User: My target is the flagellar biosynthesis protein FlgN from Thermodesulfobacteriota, and my binder is a nanobody.

Target: MVRKELIELKETLEKEKKALMKGAIEEILKWASYKARLANSLKDKNDFTKEEQEMLEEIFRINEKNKMIIQAGLNFVEEAYSFLTNIFCQQETYGKVPQQPPRVISKSA

Starting nanobody: QVQLQESGGGLVQPGGSLRLSCAASGFTIRTSDMSWVRQAPGEGREWVSAIRANDGETYYADSVKGRFTIARDNVKNTLYLLMDSLKSDDTAVYYCARELTFMPGGISVYIWGQGTQVTVSS

Folding the sequences together gives this model.
Amino acid sequence: MVRKELIELKETLEKEKKALMKGAIEEILKWASYKARLANSLKDKNDFTKEEQEMLEEIFRINEKNKMIIQAGLNFVEEAYSFLTNIFCQQETYGKVPQQPPRVISKSA
Amino acid sequence: QVQLQESGGGLVQPGGSLRLSCAASGFTIRTSDMSWVRQAPGEGREWVSAIRANDGETYYADSVKGRFTIARDNVKNTLYLLMDSLKSDDTAVYYCARELTFMPGGISVYIWGQGTQVTVSS
């Protein structure tokens, strides 16, 4: 039995991947926003079951594939993510690993 | 099965040293964002240190810089936290965690180990 938010997150990542593959900017923004909302609802959970941890592993794999598509230098995706990041920047209340989206996607290297 | 197993905690005097280990199974540490997080009694969880997937860049909270070292052994698939110059403020349960960061917003969801107790006491 897995909580609804994990099922929805997996589905959202699959839809984000499809939108990324076809460059559908409005769909990318839609699914990225929903992904962020779902991730935010899960961020403080420390009680995932073994079945839920297996689903998180599937989610990790899809997320890594989506990151690779973004890292391939899709400029419109970089702009969409930057816009959304400004909306969510106040969510950085922990001392976590710094994100380097501009460096990963960036022209500066 | 994805699993994180911490070990190496214990009772130590101020100024002492410990090495924590986190054995991982079901996934590869080298290609994962990994973190150490601690929780003192009656407090929230405090991020301590992290090592980034692939290139292995390391990060530390200001409270532990210069005293703690995060390292990984990709052959043994094991994460380490080397703790020197321990202080009573370092007393906590230390958790190994696999971090999945979602963009936009940099929102992290974690898979946690069970934790290992570190007690620094005179």

Where is the site?

Model: It lies mainly on the target helices spanning A32 to L42 and Q53 to K67, plus nearby loops. The nanobody's CDR3 loop makes most of the contacts. Numbering is sequential along each chain, without an antibody scheme. All structures and outcomes here are computed rather than measured.

User: The first round makes binder mutations R98I and G106Y. What happens?

Model: In CDR3, R98 forms a salt bridge with target E57 and rests on F60, while G106's backbone hydrogen-bonds to target K96. The pair is predicted to be strongly deleterious, and no reliable pose emerges. Losing the charge pairing or glycine's flexibility could explain it.

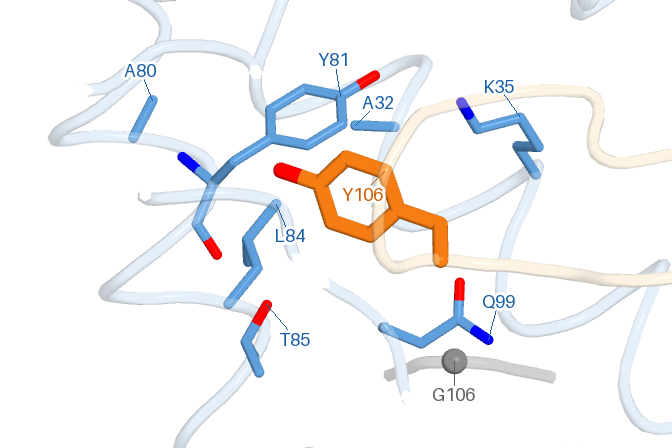
G106Y overlaid on the earlier pose near target K35, Y81 and T85, with the old residue gray, the new orange and the target blue. Dashes in these pictures mark polar contacts in a single prediction; the discussion ignores those that don't recur across predictions.

User: What about F102W with V109L, both in CDR3?

Model: F102 sits among target L9, K35, A39, I59 and N63; V109 touches target L42, F48 and L56. The prediction is strongly deleterious, with no dependable placement. Either larger side chain may overfill its space.

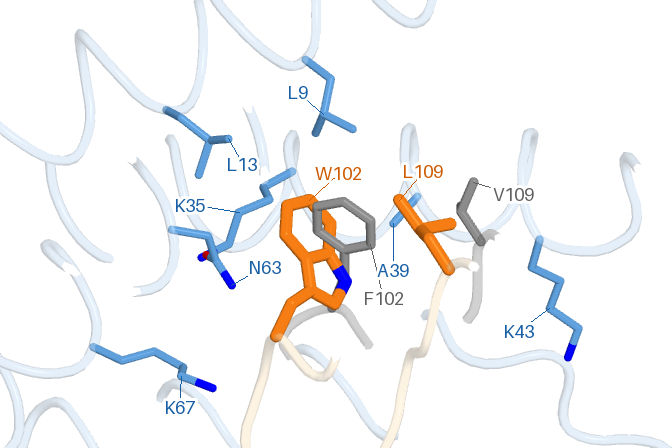
F102W and V109L, with target L9, A39, K43 and N63.

User: And P104Y alone?

Model: This CDR3 proline contacts target A32, L84, T85 and F88. Tyrosine is predicted to be deleterious. The pose becomes uncertain, perhaps because proline's ring helps shape the loop.

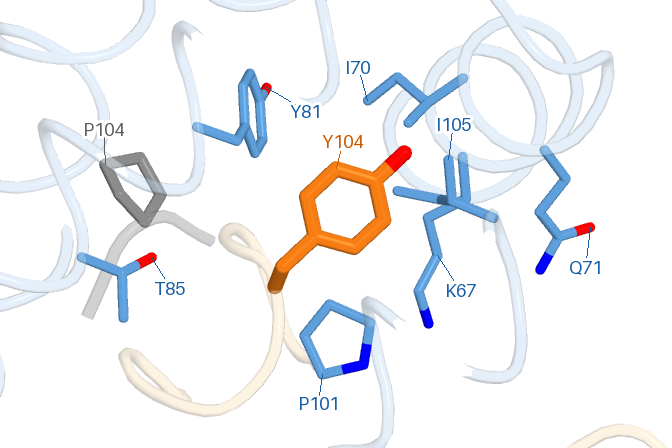
P104Y overlaid on the earlier pose near target K67, Y81 and T85.

User: How does E99L fare?

Model: E99, in CDR3, lies against target V97. Leucine is predicted to be strongly deleterious and leaves no trustworthy pose. That contact alone doesn't explain so large an effect.

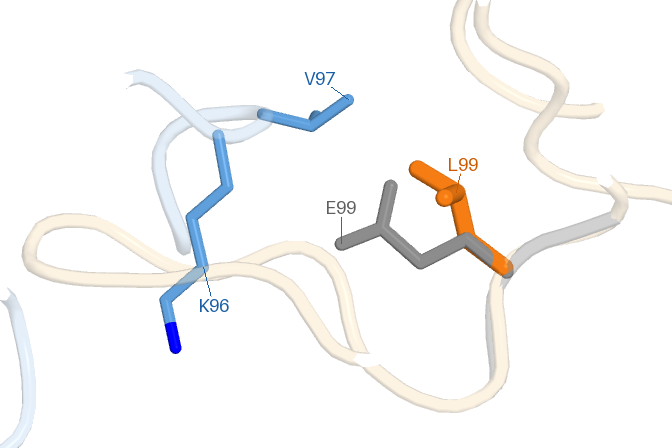
E99L overlaid on the earlier pose beside target K96 and V97.

User: What if M103E and V109I come together?

Model: In CDR3, M103 touches target Y81 and makes a backbone hydrogen bond to K35; V109 meets target L42, F48 and L56. This round is predicted to be beneficial, and it replaces the start as the running best.

In a shifted pose, both positions keep those contacts, while E103 adds target K67 and I109 adds target A39. Binder Y59 gains target P101, and binder F102 loses target K35. Glutamate may suit the nearby lysines, and isoleucine may fill the hydrophobic patch better, but their contributions can't be separated.

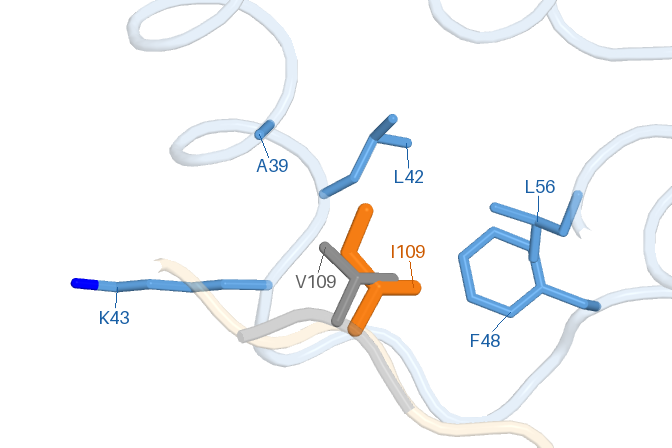
V109I among target A39, L42, F48 and L56.

User: On that design, what do D33A and I107S do?

Model: D33, in CDR1, has no stable contact; I107, in CDR3, lies across target A36, A39, N40 and K43. Together they are predicted to be strongly deleterious. A33 remains out of contact, S107 keeps only target A39, and the binder shifts, losing contacts with target A32, Y81 and P101. Serine is probably too small to cover this helix face, though D33A may contribute.

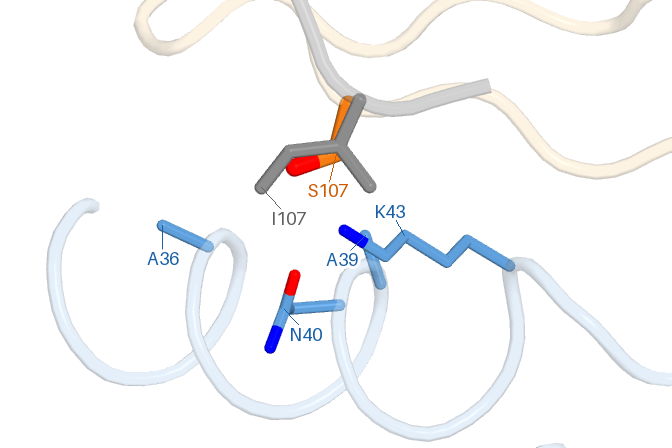
I107S facing target A36, A39, N40 and K43.

User: And F27K with S108Q?

Model: F27, in CDR1, grazes target E57, and S108, in CDR3, grazes target K43. The predicted effect is deleterious. Both replacements stay peripheral, with K27 also brushing target R61. As the pose moves, binder Q1 gains target K50, but binder V2 loses its hydrogen bond to target E54 and its contact with E57. The cost may therefore be indirect.

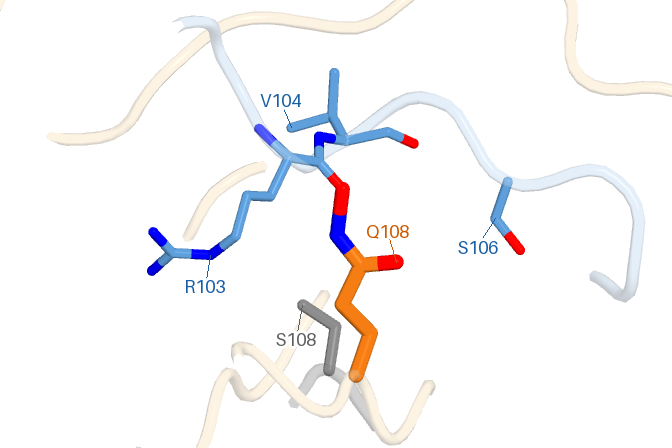
S108Q with target R103, V104 and S106.

User: What comes of R52I and G105N?

Model: R52, in CDR2, has no persistent partner; G105, in CDR3, skims target T85, F88 and C89. The combination is predicted to be strongly deleterious. I52 brushes target R103, while N105 contacts target A36 and F88 and hydrogen-bonds to A36's backbone. However, the pose shifts, separating binder I107 from target A36 and binder Y59 from target P101. The new bond may come at the price of a distorted loop.

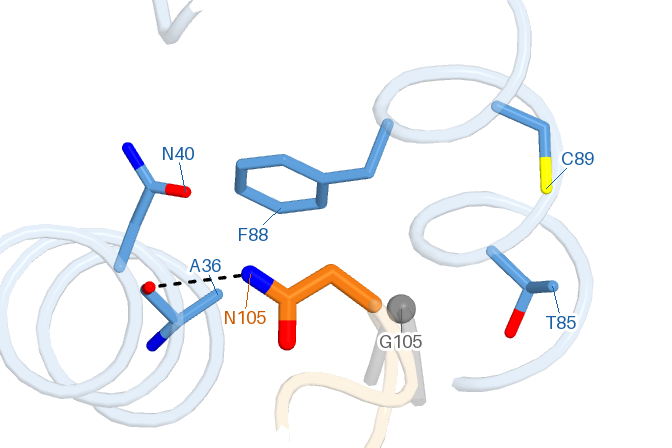
G105N near target A36, T85 and F88.

User: How about I109E?

Model: I109 nestles against target A39, L42, F48 and L56. Glutamate is predicted to be strongly deleterious, with no reliable pose. Burying a charge among these nonpolar residues probably strips away its water without supplying a partner.

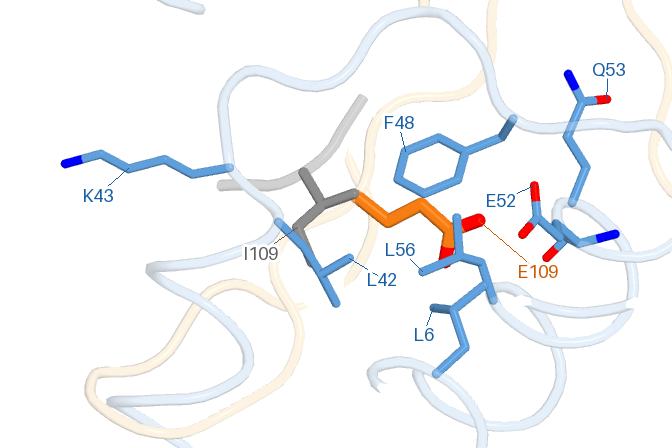
I109E overlaid on the earlier pose near target L42, F48 and L56.

User: How about L100N?

Model: L100, in CDR3, rests against target L56 and F60. Asparagine is predicted to be strongly beneficial, joining M103E and V109I in the running best.

N100 keeps target F60 and hydrogen-bonds to target N63 and E64. With the pose adjusted, binder T101 gains a backbone hydrogen bond to target K67, F102 regains target K35, and I109 reaches target F60, although contacts with target Y81 and P101 are lost. The position seems to straddle a hydrophobic patch and its polar rim, where a short amide can both pack and form hydrogen bonds.

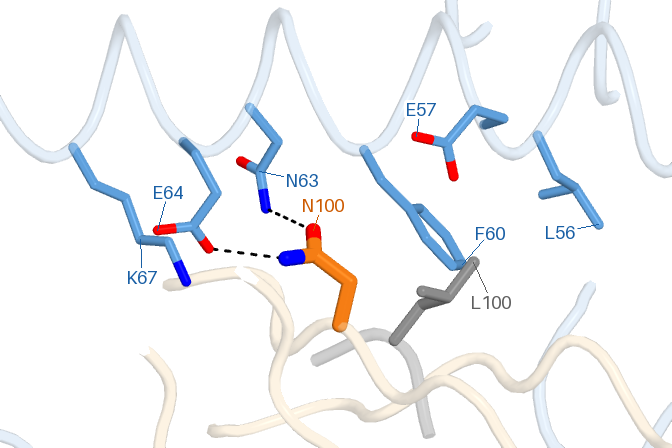
L100N beside target F60, N63 and E64.

User: From there, what does Y59L do?

Model: Y59, in CDR2, now touches target I105. The mutation is predicted to be neutral and isn't carried forward. Leucine makes no lasting contact, suggesting that the tyrosine's contact contributes little.

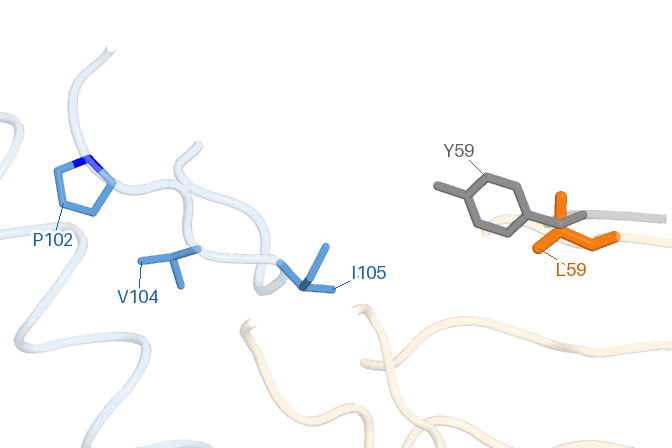
Y59L near target P102, V104 and I105.

User: What about N100M?

Model: N100 touches target F60 and bonds to N63 and E64. Methionine is predicted to be strongly deleterious. It contacts target L56 and F60 without those hydrogen bonds, and binder R98 and I109 slip off target F60. Hydrophobic contact apparently can't replace the polar bonds.

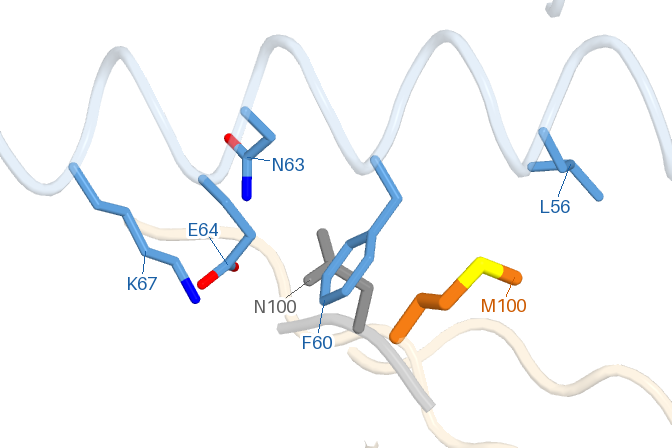
N100M with target L56, F60, N63 and E64.

User: And I107D with I111W?

Model: I107 covers target A36, A39, N40 and K43; I111, also in CDR3, meets target Q53, L56 and F60. This round's prediction is strongly deleterious, and the binder can't be placed with confidence. Aspartate may sacrifice nonpolar packing, tryptophan may crowd its site, or both.

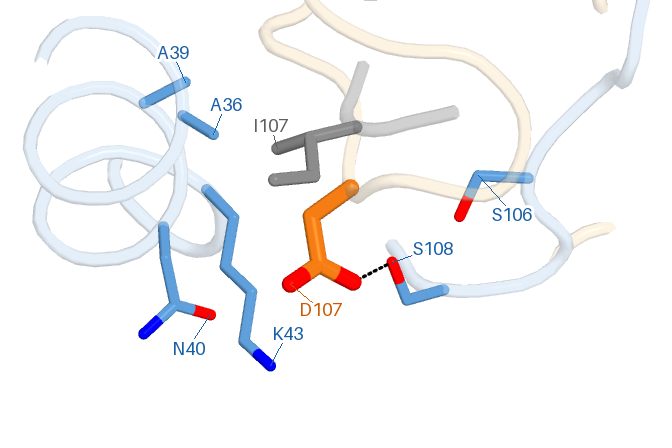
I107D facing target A36, A39, N40 and K43.

User: What happens with N100D and T101D?

Model: N100 bonds to target N63 and E64 beside F60, and T101's backbone bonds to target N63 and K67. The pair is predicted to be deleterious. D101 retains those backbone bonds. D100 keeps target F60 and N63 and gains a salt bridge to K67, but sits close to negatively charged E64. Repulsion may outweigh the gain, though D101's charge could also matter.

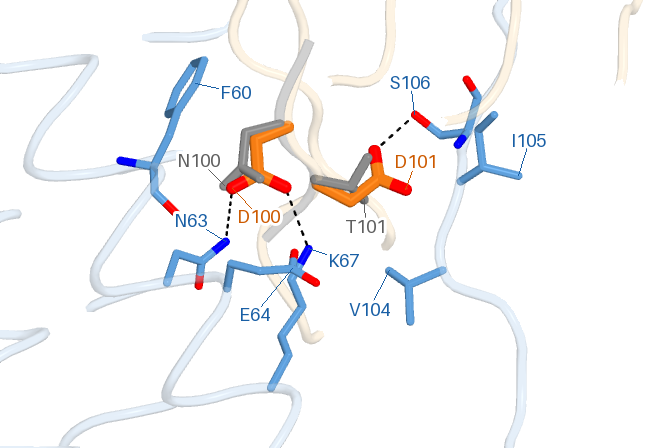
N100D and T101D near target N63, E64 and K67.

User: How does N100F compare with the running best?

Model: It replaces the amide that meets target F60, N63 and E64, and is predicted to be strongly deleterious. The ring contacts only target F60. In the shifted pose, binder I109 gains target L56, but V2 loses target E54 and R98 loses target F60. The missing hydrogen bonds are again the likely cost.

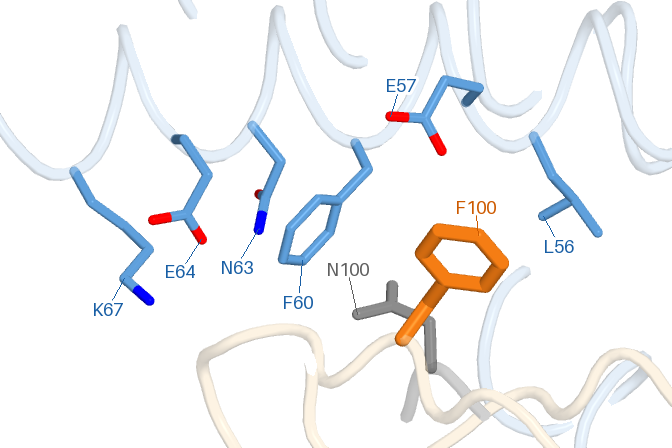
N100F beside target L56, F60, N63 and E64.

User: And N100V?

Model: The same contacts with target F60, N63 and E64 are at stake. Valine is predicted to be strongly deleterious. It keeps only target F60, and binder I109 loses that residue, although the loop gains contacts with target Y81, L84 and T85. Since valine is close to asparagine in size, polarity probably matters more than bulk here.

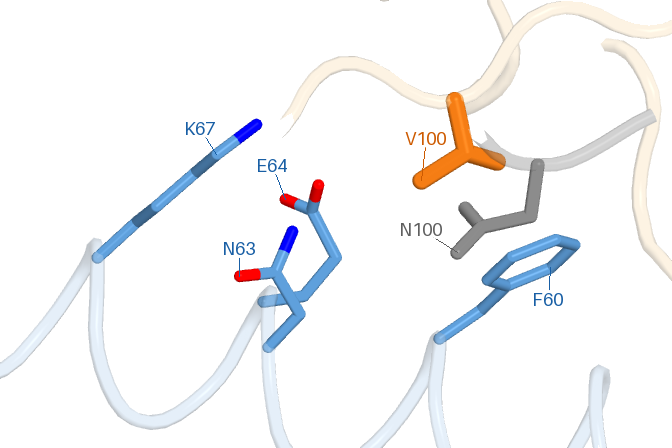
N100V with target F60, N63, E64 and K67.

User: What about N100E with F102Y?

Model: N100 engages target F60, N63 and E64, while F102 sits among target L9, K35, A39, I59, F60 and N63. A strongly deleterious effect is predicted, without a dependable pose. Glutamate might repel target E64, and tyrosine's hydroxyl might fit poorly in a largely nonpolar pocket.

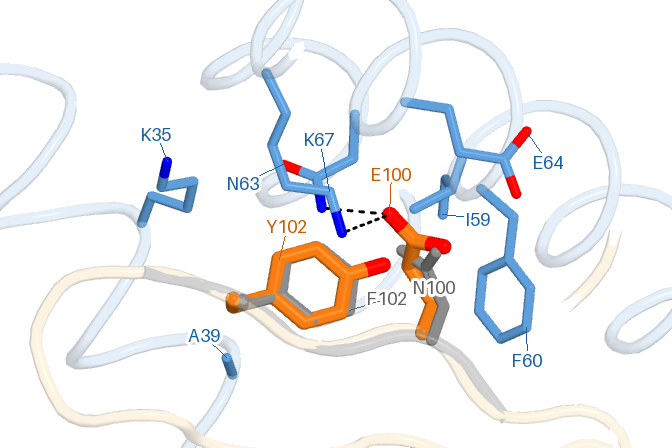
N100E and F102Y among target I59, F60, N63 and E64.

User: What do A50I and F102W do?

Model: A50, in CDR2, touches target I105, and F102 occupies that pocket between the target helices. These mutations are predicted to be strongly deleterious, leaving the pose unresolved. Both rounds containing F102W behave this way, which suggests tryptophan is too large, though neither isolates it.

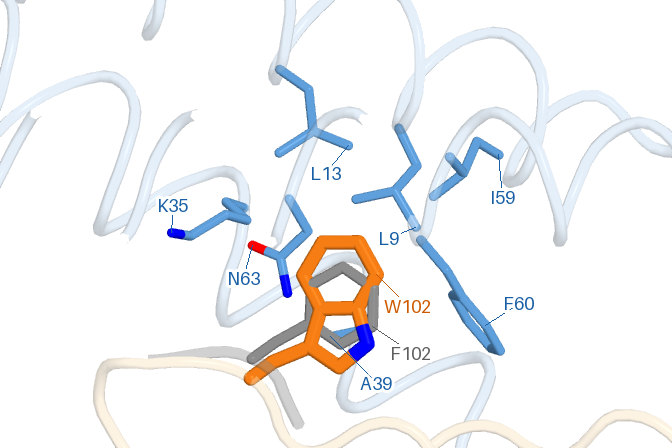
F102W among target L9, L13, A39 and I59.

User: And F102I with S108A?

Model: F102 fills the same pocket, and S108 lightly brushes target K43. The pair is predicted to be strongly deleterious. A108 still brushes that lysine, but I102 keeps only target K35, A39 and N63, and the shift costs binder I109 its contact with target F48. Isoleucine probably can't reach as deep as the ring does.

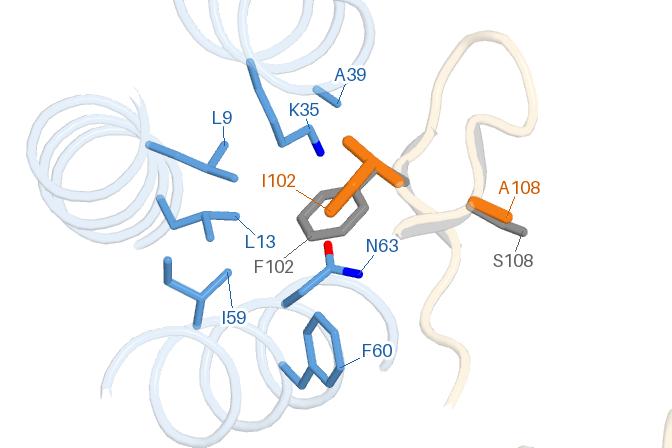
F102I and S108A, with target L9, K35, A39 and I59.

User: Which design comes out best overall?

Model: The one carrying L100N, M103E and V109I. Together they are predicted to be strongly beneficial relative to the start, with a confidently modelled interface.

Final nanobody: QVQLQESGGGLVQPGGSLRLSCAASGFTIRTSDMSWVRQAPGEGREWVSAIRANDGETYYADSVKGRFTIARDNVKNTLYLLMDSLKSDDTAVYYCARENTFEPGGISIYIWGQGTQVTVSS

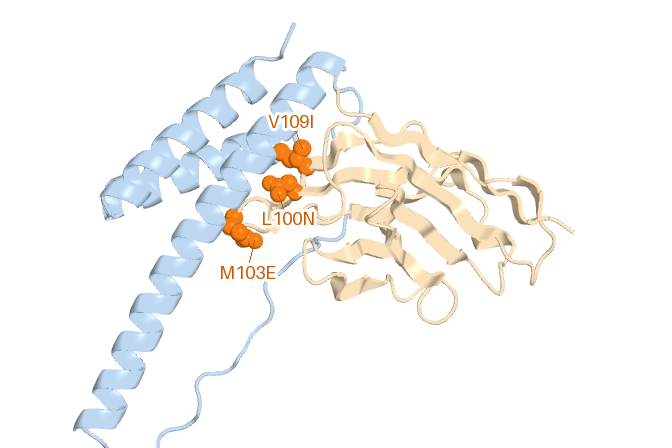
The whole complex, with the target pale blue, the binder pale orange and the L100N, M103E and V109I side chains as orange spheres.

User: What does this target want from a binder?

Model: The predictions favor a CDR3 with hydrophobic anchors and well-placed polar partners. Binder F102 fills the pocket by target L9 and I59, I107 covers target A36 to K43, I109 meets target L42 and F48, and I111 lies on target L56 and F60.

At the rim, they favor a neutral amide at binder position 100, bonding to target N63 and E64. They also favor keeping binder E99, P104 and R98's salt bridge to target E57, while binder Y59 appears more tolerant.

They disfavor a negative charge at binder position 109 and nonpolar side chains at 100. Paired mutations argue less firmly against acids at 100, resizing F102, small polar residues at 107, and replacing glycines 105 and 106.